User: The target is GTP pyrophosphokinase from Flavobacteriales, possibly a single domain: MSEEEIEIENKEITKAYKKLLKVSYTTLSDEDKKLIRKAFEVALDGHKDQRRKSGEAYIFHPLAVARIVAQEIGLDGTSIAAALLHDVVEDSETYSINDIEQLFGETVARIVDGLTKISSLSKEQDMNVSLQAENFRKMLLTLNDDVRVIIIKIADRLHNMQTMDLCAPINRLKLLLKHYTFTRP

The starting design is a 68-residue minibinder: QKRSEARKKIKKILAKIALIQLLRIDEIEDELERNGDEIGEEEIEKIKKMLIQRLKMLLEFAKKIIRQ

The predicted pose of the binder on its target:
């Protein structure tokens, strides 16, 4: 990307972050605002080289998920921070669950860990049914009464569905390859 | 005391139900991504809108769990 394109993108990222704060501003403590800023900075760093299938910076996804959580539920800074961080451990080689616990405390880390485990169950459904059942049982034991995990996951799926473009570059490439194969001997 | 414990147990069951529905939605999404071009664009959009509606209903359900 050109330097100008990067600068425009960074301005859009900042705008999205400010929109998240605006939705939550009057209900959050100063401590919550510091937590959210820190979570945004970690998420930005952890996703800095990552793109969505649409081509936009990946950070827009956790920002949108956090905004849904803030708008729909009016929840605390912990939930907003966890929503911002929900893919960092899974997608980044930089941050572990232990790093999240050290940076954000046990509660945020526990929520992020629960979200990661739900994602693992979805991926394993194609592999081994017995292993899926054991992981599901383990996750039920670790969900630990925190409905915030479920709510953040709902917001995650909602954003993915609302932004799903089945005519994305990959789908268009598949159509082009089928056309190419069909027309060649 | 017993009512409080019963409400906690009910909340846990409701959360598990929501999780099961989420896993089914993930499964459908994966199938659409994998085999979507075999179904047709109009049918995909219909399924997508249905799933969005289901997710919005599930969100309202989860909000009620928290508010109780």
């Amino acid at each position: 990307m050109s330097e100008e394109e990067i600068e425009i993108e960074n301005k859009e990222i900042t705008k999205a972050y400010k929109k998240l704060l605006k939705v939550s501003y009057t209900t959050l403590s100063d401590e919550d605002k510091k937590l959210i800023r820190k979570a945004f900075e970690v998420a930005l760093d952890g996703h800095k080289d990552q793109r969505r299938k649409s081509g936009e910076a990946y950070i827009f996804h956790p920002l949108a998920v956090a905004r849904i959580v803030a708008q729909e539920i009016g929840l605390d800074g912990t939930s907003i921070a966890a929503a911002l961080l929900h893919d960092v451990v899974e997608d980044s080689e930089t941050y572990s669950i232990n790093d999240i616990e050290q940076l954000f405390g046990e509660t945020v880390a526990r929520i992020v860990d629960g979200l990661t485990k739900i994602s693992s169950l979805s991926k394993e459904q194609d592999m081994n049914v017995s292993l899926q059942a054991e992981n599901f049982r383990k996750m039920l034991l670790t969900l630990n009464d925190d409905v915030r995990v479920i709510i953040i996951k709902i917001a995650d799926r909602l954003h993915n569905m609302q932004t799903m473009d089945l005519c994305a570059p990959i789908n268009r490439l598949k159509l082009l390859l089928k056309h190419y194969t069909f027309t060649r001997p | 005391q017993k009512r409080s414990e019963a409400r906690k147990k009910i909340k846990k069951i409701l959360a598990k139900i929501a999780l099961i529905q989420l896993l089914r939605i993930d499964e459908i999404e994966d199938e659409l991504e994998r085999n979507g071009d075999e179904i047709g664009e109009e049918e995909i959009e219909k399924i997508k809108k249905m799933l969005i509606q289901r997710l919005k209903m599930l969100l309202e359900f989860a909000k009620k769990i928290i508010r109780q």

Where does it sit?

Reply: Its two helices lie across a largely helical site, meeting hydrophobic target residues such as I118, V147, I151, I154 and M161, with charged K53, E72 and R157 nearby. All structures and binding outcomes here are computed, not measured. Each candidate carries swaps in the binder and is compared with the reference, the best design so far.

User: A15 grazes target I150, and G36 has no steady partner. Is weaker binding predicted for A15→I/G36→V?

Reply: No, better binding is predicted, and this becomes the reference. I15 packs against target L143 and I150, and V36 against L166. Both add hydrophobic surface, which probably helps, though their contributions can't be separated.

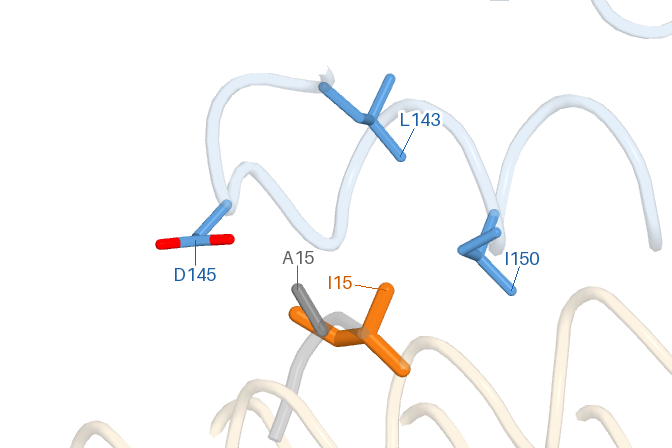
A15→I beside target L143, D145 and I150, with the old side chain gray, the new one orange and the target's residues blue. These views use one predicted model apiece and draw its polar contacts as dashes; the discussion ignores those that don't recur across predictions.

User: L23 rests on target F136, while I25 and I39 lack steady contacts. Does L23→M/I25→Y/I39→H weaken or strengthen predicted binding?

Reply: It weakens predicted binding sharply and is dropped. M23 trades F136 for target L121, S122 and M139, Y25 reaches R157 and M161, and H39 stays free. Tyrosine may crowd an occupied patch, but the contacts identify no culprit.

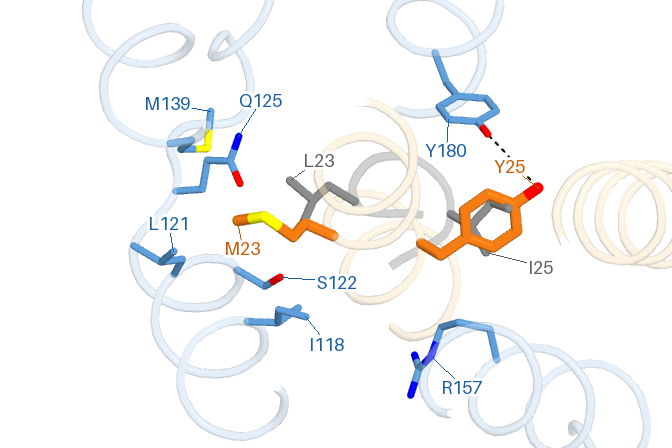
L23→M/I25→Y near target L121, S122, M139 and R157.

User: I20 only brushes target F136, and I25 is free. Does I20→L/I25→L undermine what the reference does well?

Reply: No, it keeps pace in the predictions, so the reference stays. L20 meets target F136 and L140, while L25 finds no partner. These conservative swaps probably change too little to matter.

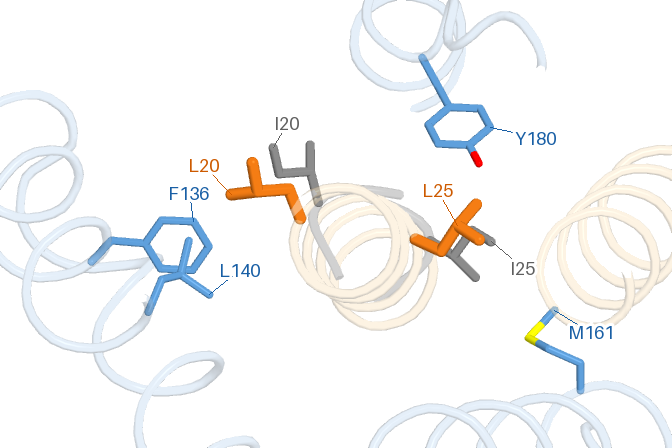
I20→L/I25→L with target F136, L140 and M161.

User: L55 lies against target R157, L158 and M161; E38 and I39 make no lasting contact. Is E38→D/I39→M/L55→P expected to make the binder stickier?

Reply: No, it is predicted to be far less sticky and is discarded. No reliable bound arrangement emerges. Proline is the likely cause, since it lacks the backbone NH that a helix needs and replaces a central contact.

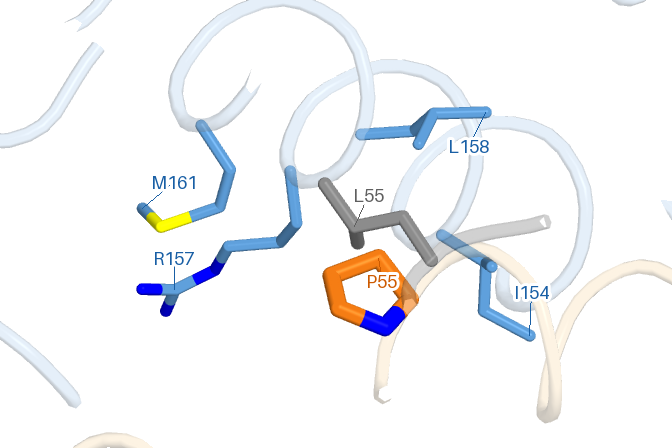
L55→P beside target I154, R157, L158 and M161.

User: L19 touches target I118, M139, L140 and I150, and L51 touches M161. Is L19→F/L51→F predicted to hold on more tightly?

Reply: Seemingly not; its predicted grip loosens, and the reference stands. F19 spreads onto target L121, F136 and L143 but leaves I150, while F51 keeps M161. Binder K63 loses its salt bridge to target E72. The rings may be too bulky to let the helices settle.

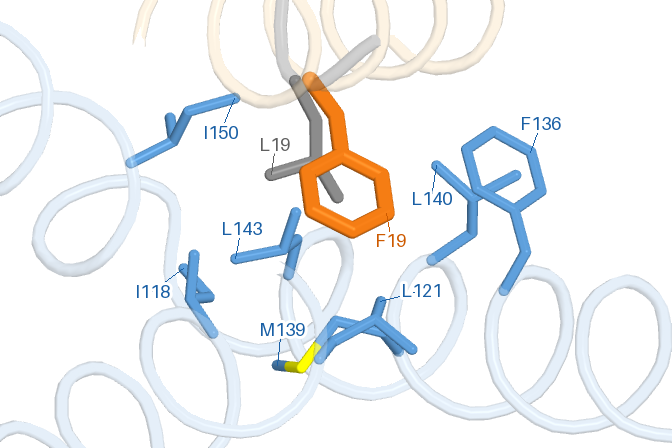
L19→F among target I118, L121, F136, M139 and L143.

User: K11 has no steady partner, and I15 contacts target L143 and I150. Is poorer binding expected from K11→R/I15→F?

Reply: No, comparable binding is expected, so neither is kept. R11 stays free, F15 adds target D145, D146 and V147, and the binder shifts. The site seems to accommodate a ring here without rewarding it.

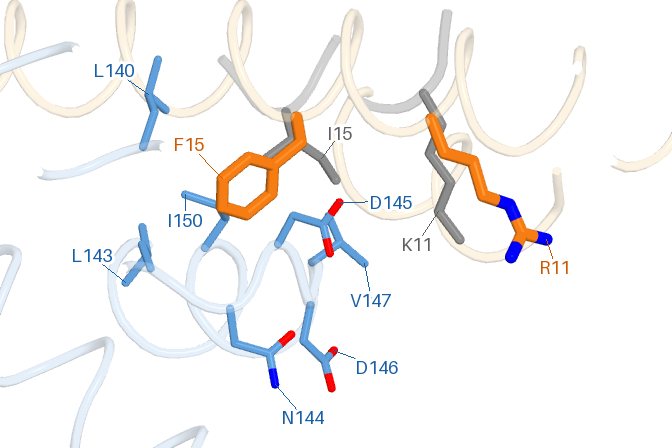
K11→R/I15→F near target L143, D145, V147 and I150.

User: R24 is unengaged, and L55 sits on target R157, L158 and M161. Does R24→Q/L55→M strengthen or weaken modelled binding?

Reply: It weakens modelled binding and is set aside. Q24 is also unengaged, and M55 retains R157 and L158 but loses M161. Flexible methionine may fill this spot less well, although the other swap could contribute.

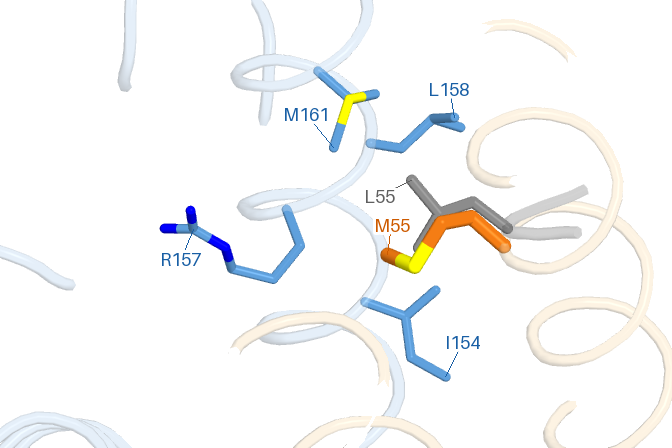
L55→M against target R157, L158 and M161.

User: Neither I47 nor R54 steadily touches the target. Does I47→N/R54→Q undermine the reference?

Reply: No, predicted binding holds level, and the reference is unchanged. Neither new residue finds a partner, which probably explains the tolerance.

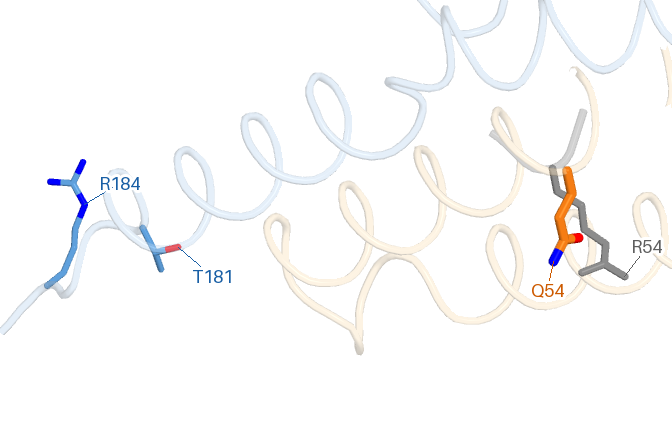
R54→Q with target T181 and R184.

User: K12 has no steady contact in the reference, L19 meets target I118, M139, L140 and I150, and I44 meets L166. Is K12→E/L19→M/I44→K predicted to be stickier?

Reply: No, it is predicted to be less sticky, so it goes no further. E12 sits near target D145, where like charges could repel. M19 gains target L143 but gives up M139 and L140, and K44 touches L166 and C167. Repulsion or a poorer fit at 19 could be responsible.

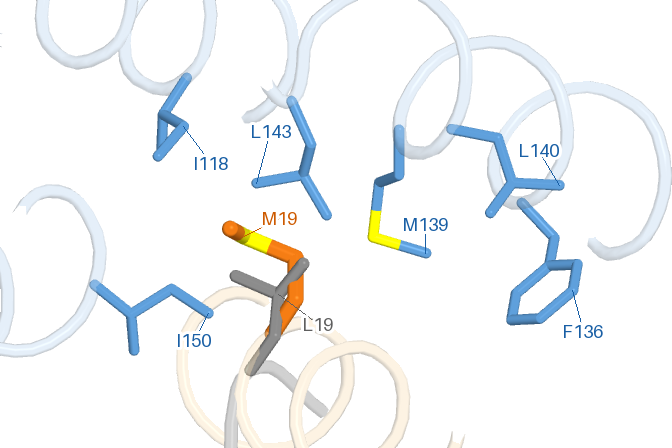
L19→M near target I118, M139, L143 and I150.

User: E33 now just skims target L166, while I25 and M50 are free. Is I25→L/E33→Q/M50→A expected to grip more tightly?

Reply: Seemingly not; its computed grip stays similar, and the reference remains. Q33 rests on target M164, and L25 and A50 stay uninvolved. These positions apparently contribute little in this arrangement.

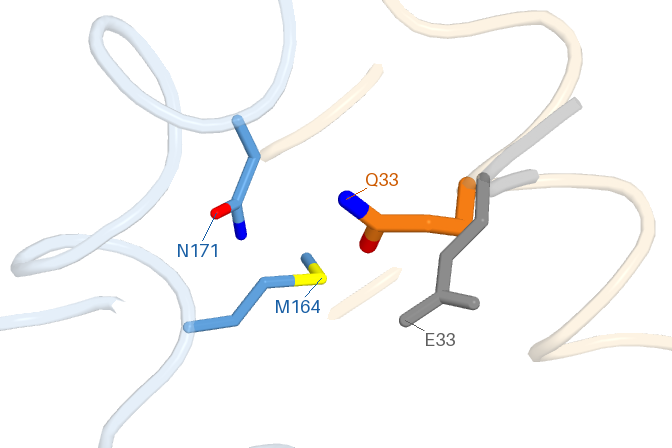
E33→Q near target M164 and N171, with the old binder overlaid on the new pose.

User: E27 grazes target Q125, and E41 has no steady partner. Is E27→K/E41→Y expected to bind less well?

Reply: No, better binding is expected, and it becomes the reference. The binder shifts, with Y41 packing against target C167 and L175, while K27 only brushes Q125 and D126. The ring plausibly covers hydrophobic surface that glutamate left unused, though lysine's opposite charge to D126 may also help.

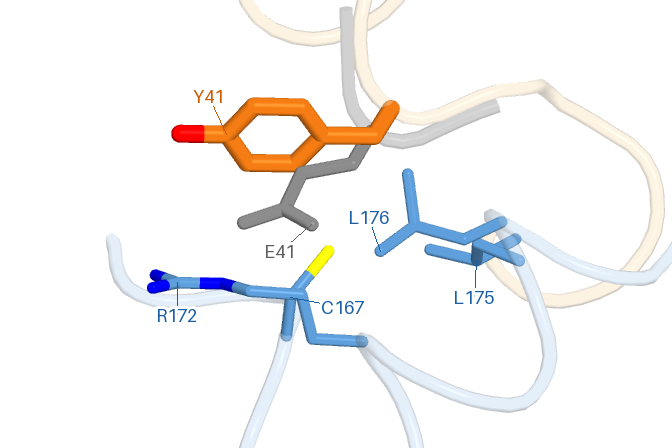
E41→Y by target C167 and L175, with the old binder overlaid on the new pose.

User: I15 now touches target L143, N144 and V147. D26 hydrogen-bonds to target S122 and salt-bridges to R157, and I44 skims L166 and L175. Does I15→Q/D26→G/I44→A weaken or strengthen predicted binding?

Reply: It strengthens predicted binding, and all three swaps enter the reference. Q15 lies on target V147 and I150, while G26 and A44 only graze R157 and L166, respectively. Elsewhere, binder E33 regains its starting salt bridge to target K53, Y41 reaches L166, and L55 meets M161. Smaller residues at 26 and 44 may let the helices seat better, offsetting D26's lost bonds, but no swap can be credited alone.

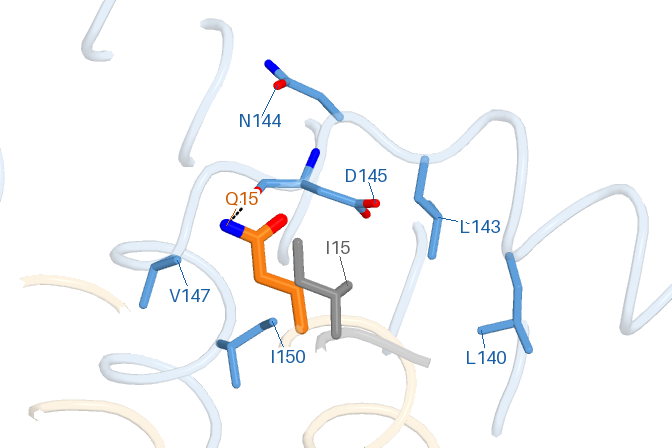
I15→Q beside target L143, N144, V147 and I150.

User: L23 contacts target L121 and F136. E29 salt-bridges to target R157 and touches M161 and M164, and L55 meets R157, L158 and M161. Does L23→F/E29→Q/L55→F undermine that?

Reply: No, it is predicted to keep pace, and the reference stays. F23 meets target I118, L121 and S122, Q29 hydrogen-bonds to R157, and F55 adds I154. Binder D30 picks up a salt bridge to R157, perhaps compensating for the one lost.

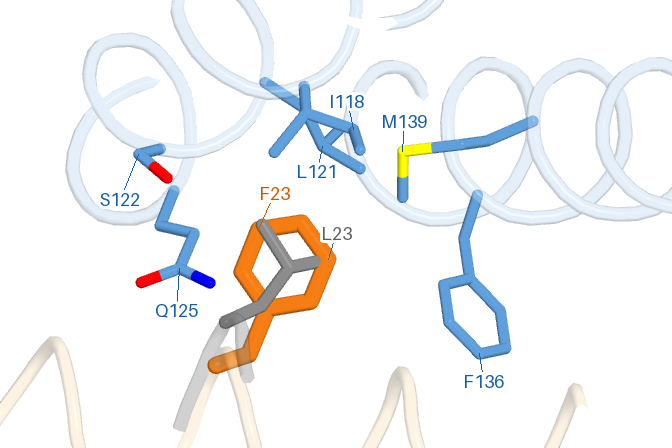
L23→F among target I118, L121, S122 and F136.

User: S4 and I39 have no lasting target contacts. Is S4→E/I39→F expected to make the binder stickier?

Reply: No, it is modelled as about equally sticky and isn't adopted. Neither new side chain engages the target, and small gains and losses elsewhere seem to cancel.

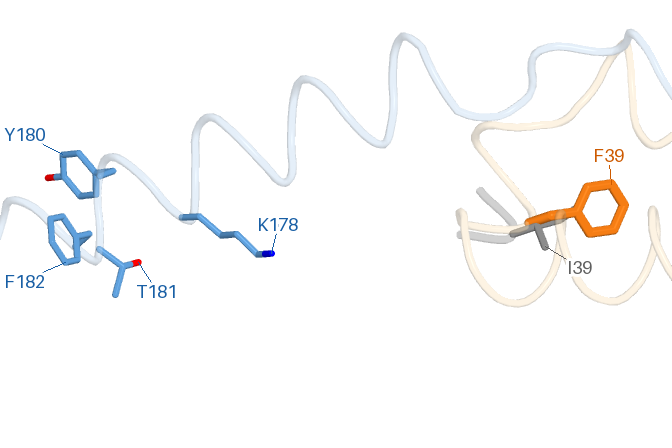
I39→F with target K178, Y180 and F182.

User: K16 brushes target L140, while E33 pairs with K53 and rests on M164. Is K16→P/E33→Y predicted to hold on more tightly?

Reply: Seemingly not; the predicted hold loosens, so both are rejected. P16 packs against L140, and Y33 keeps M164 but forfeits the K53 salt bridge. That loss could matter, as could a proline within the first helix.

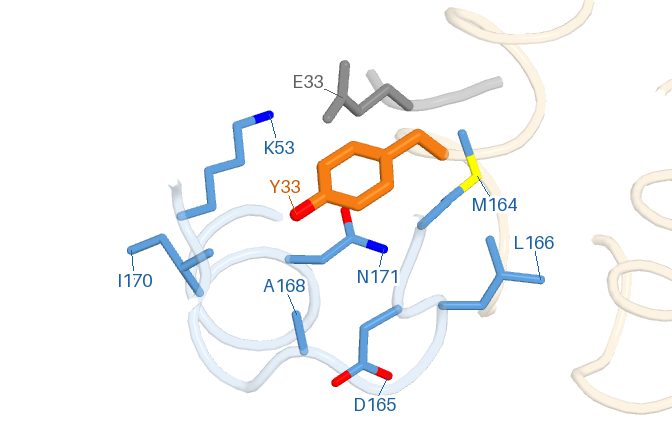
E33→Y near target K53, M164 and L166.

User: A62 sits against target I151, and I28 and E38 are free. Is weaker binding predicted for I28→L/E38→L/A62→D?

Reply: Yes, much weaker binding is predicted, and the reference stands. Both leucines remain free, while D62 presses against target V147 and I151. Burying a charge among hydrophobic side chains is the likely cost.

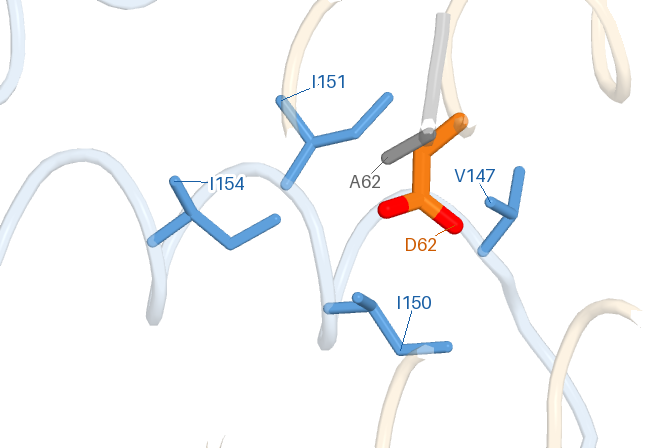
A62→D facing target V147, I150, I151 and I154.

User: Which design comes out best overall?

Reply: The one carrying A15→Q/D26→G/E27→K/G36→V/E41→Y/I44→A relative to the start. It is predicted to bind far better, with a confidently modelled interface.

Its sequence is: QKRSEARKKIKKILQKIALIQLLRIGKIEDELERNVDEIGYEEAEKIKKMLIQRLKMLLEFAKKIIRQ

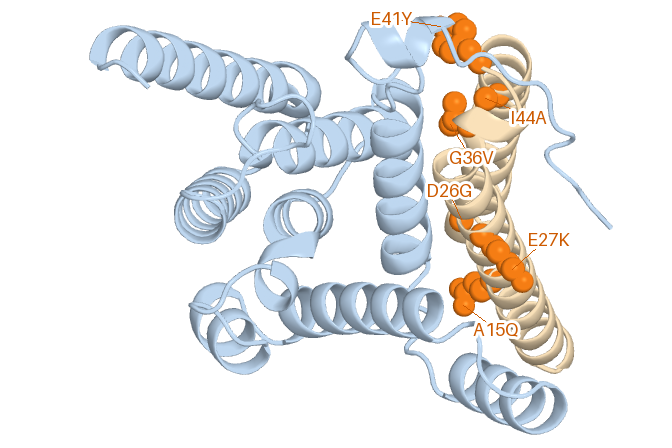
The whole final complex, with the target pale blue, the binder pale orange and side chains that differ from the start as orange spheres.

User: What does this target want from a binder?

Reply: The predictions favor a hydrophobic core on two unbroken helices. Binder L19 and L23 cover target I118, L121 and F136. L22, L51, I52, L55, L58 and L59 cover the stretch from I154 to Q162, and A62, I65 and I66 cover V147 and I151. Leucine looks safest at 19, position 55 appears to accept leucine or phenylalanine, and 62 seems to need something small and nonpolar.

At the rim, they favor hydrophobic V36 and aromatic Y41 near target L166 and C167, alongside binder K48 on M164. Acidic E29 and E33 complement target R157 and K53, and basic K63 complements E72. Small residues at 26 and 44 and glutamine at 15 are favored as a set.

They argue against proline within the helices, a buried charge at 62 and probably an acid facing target D145. Extra bulk isn't reliably rewarded, even when it touches more of the target.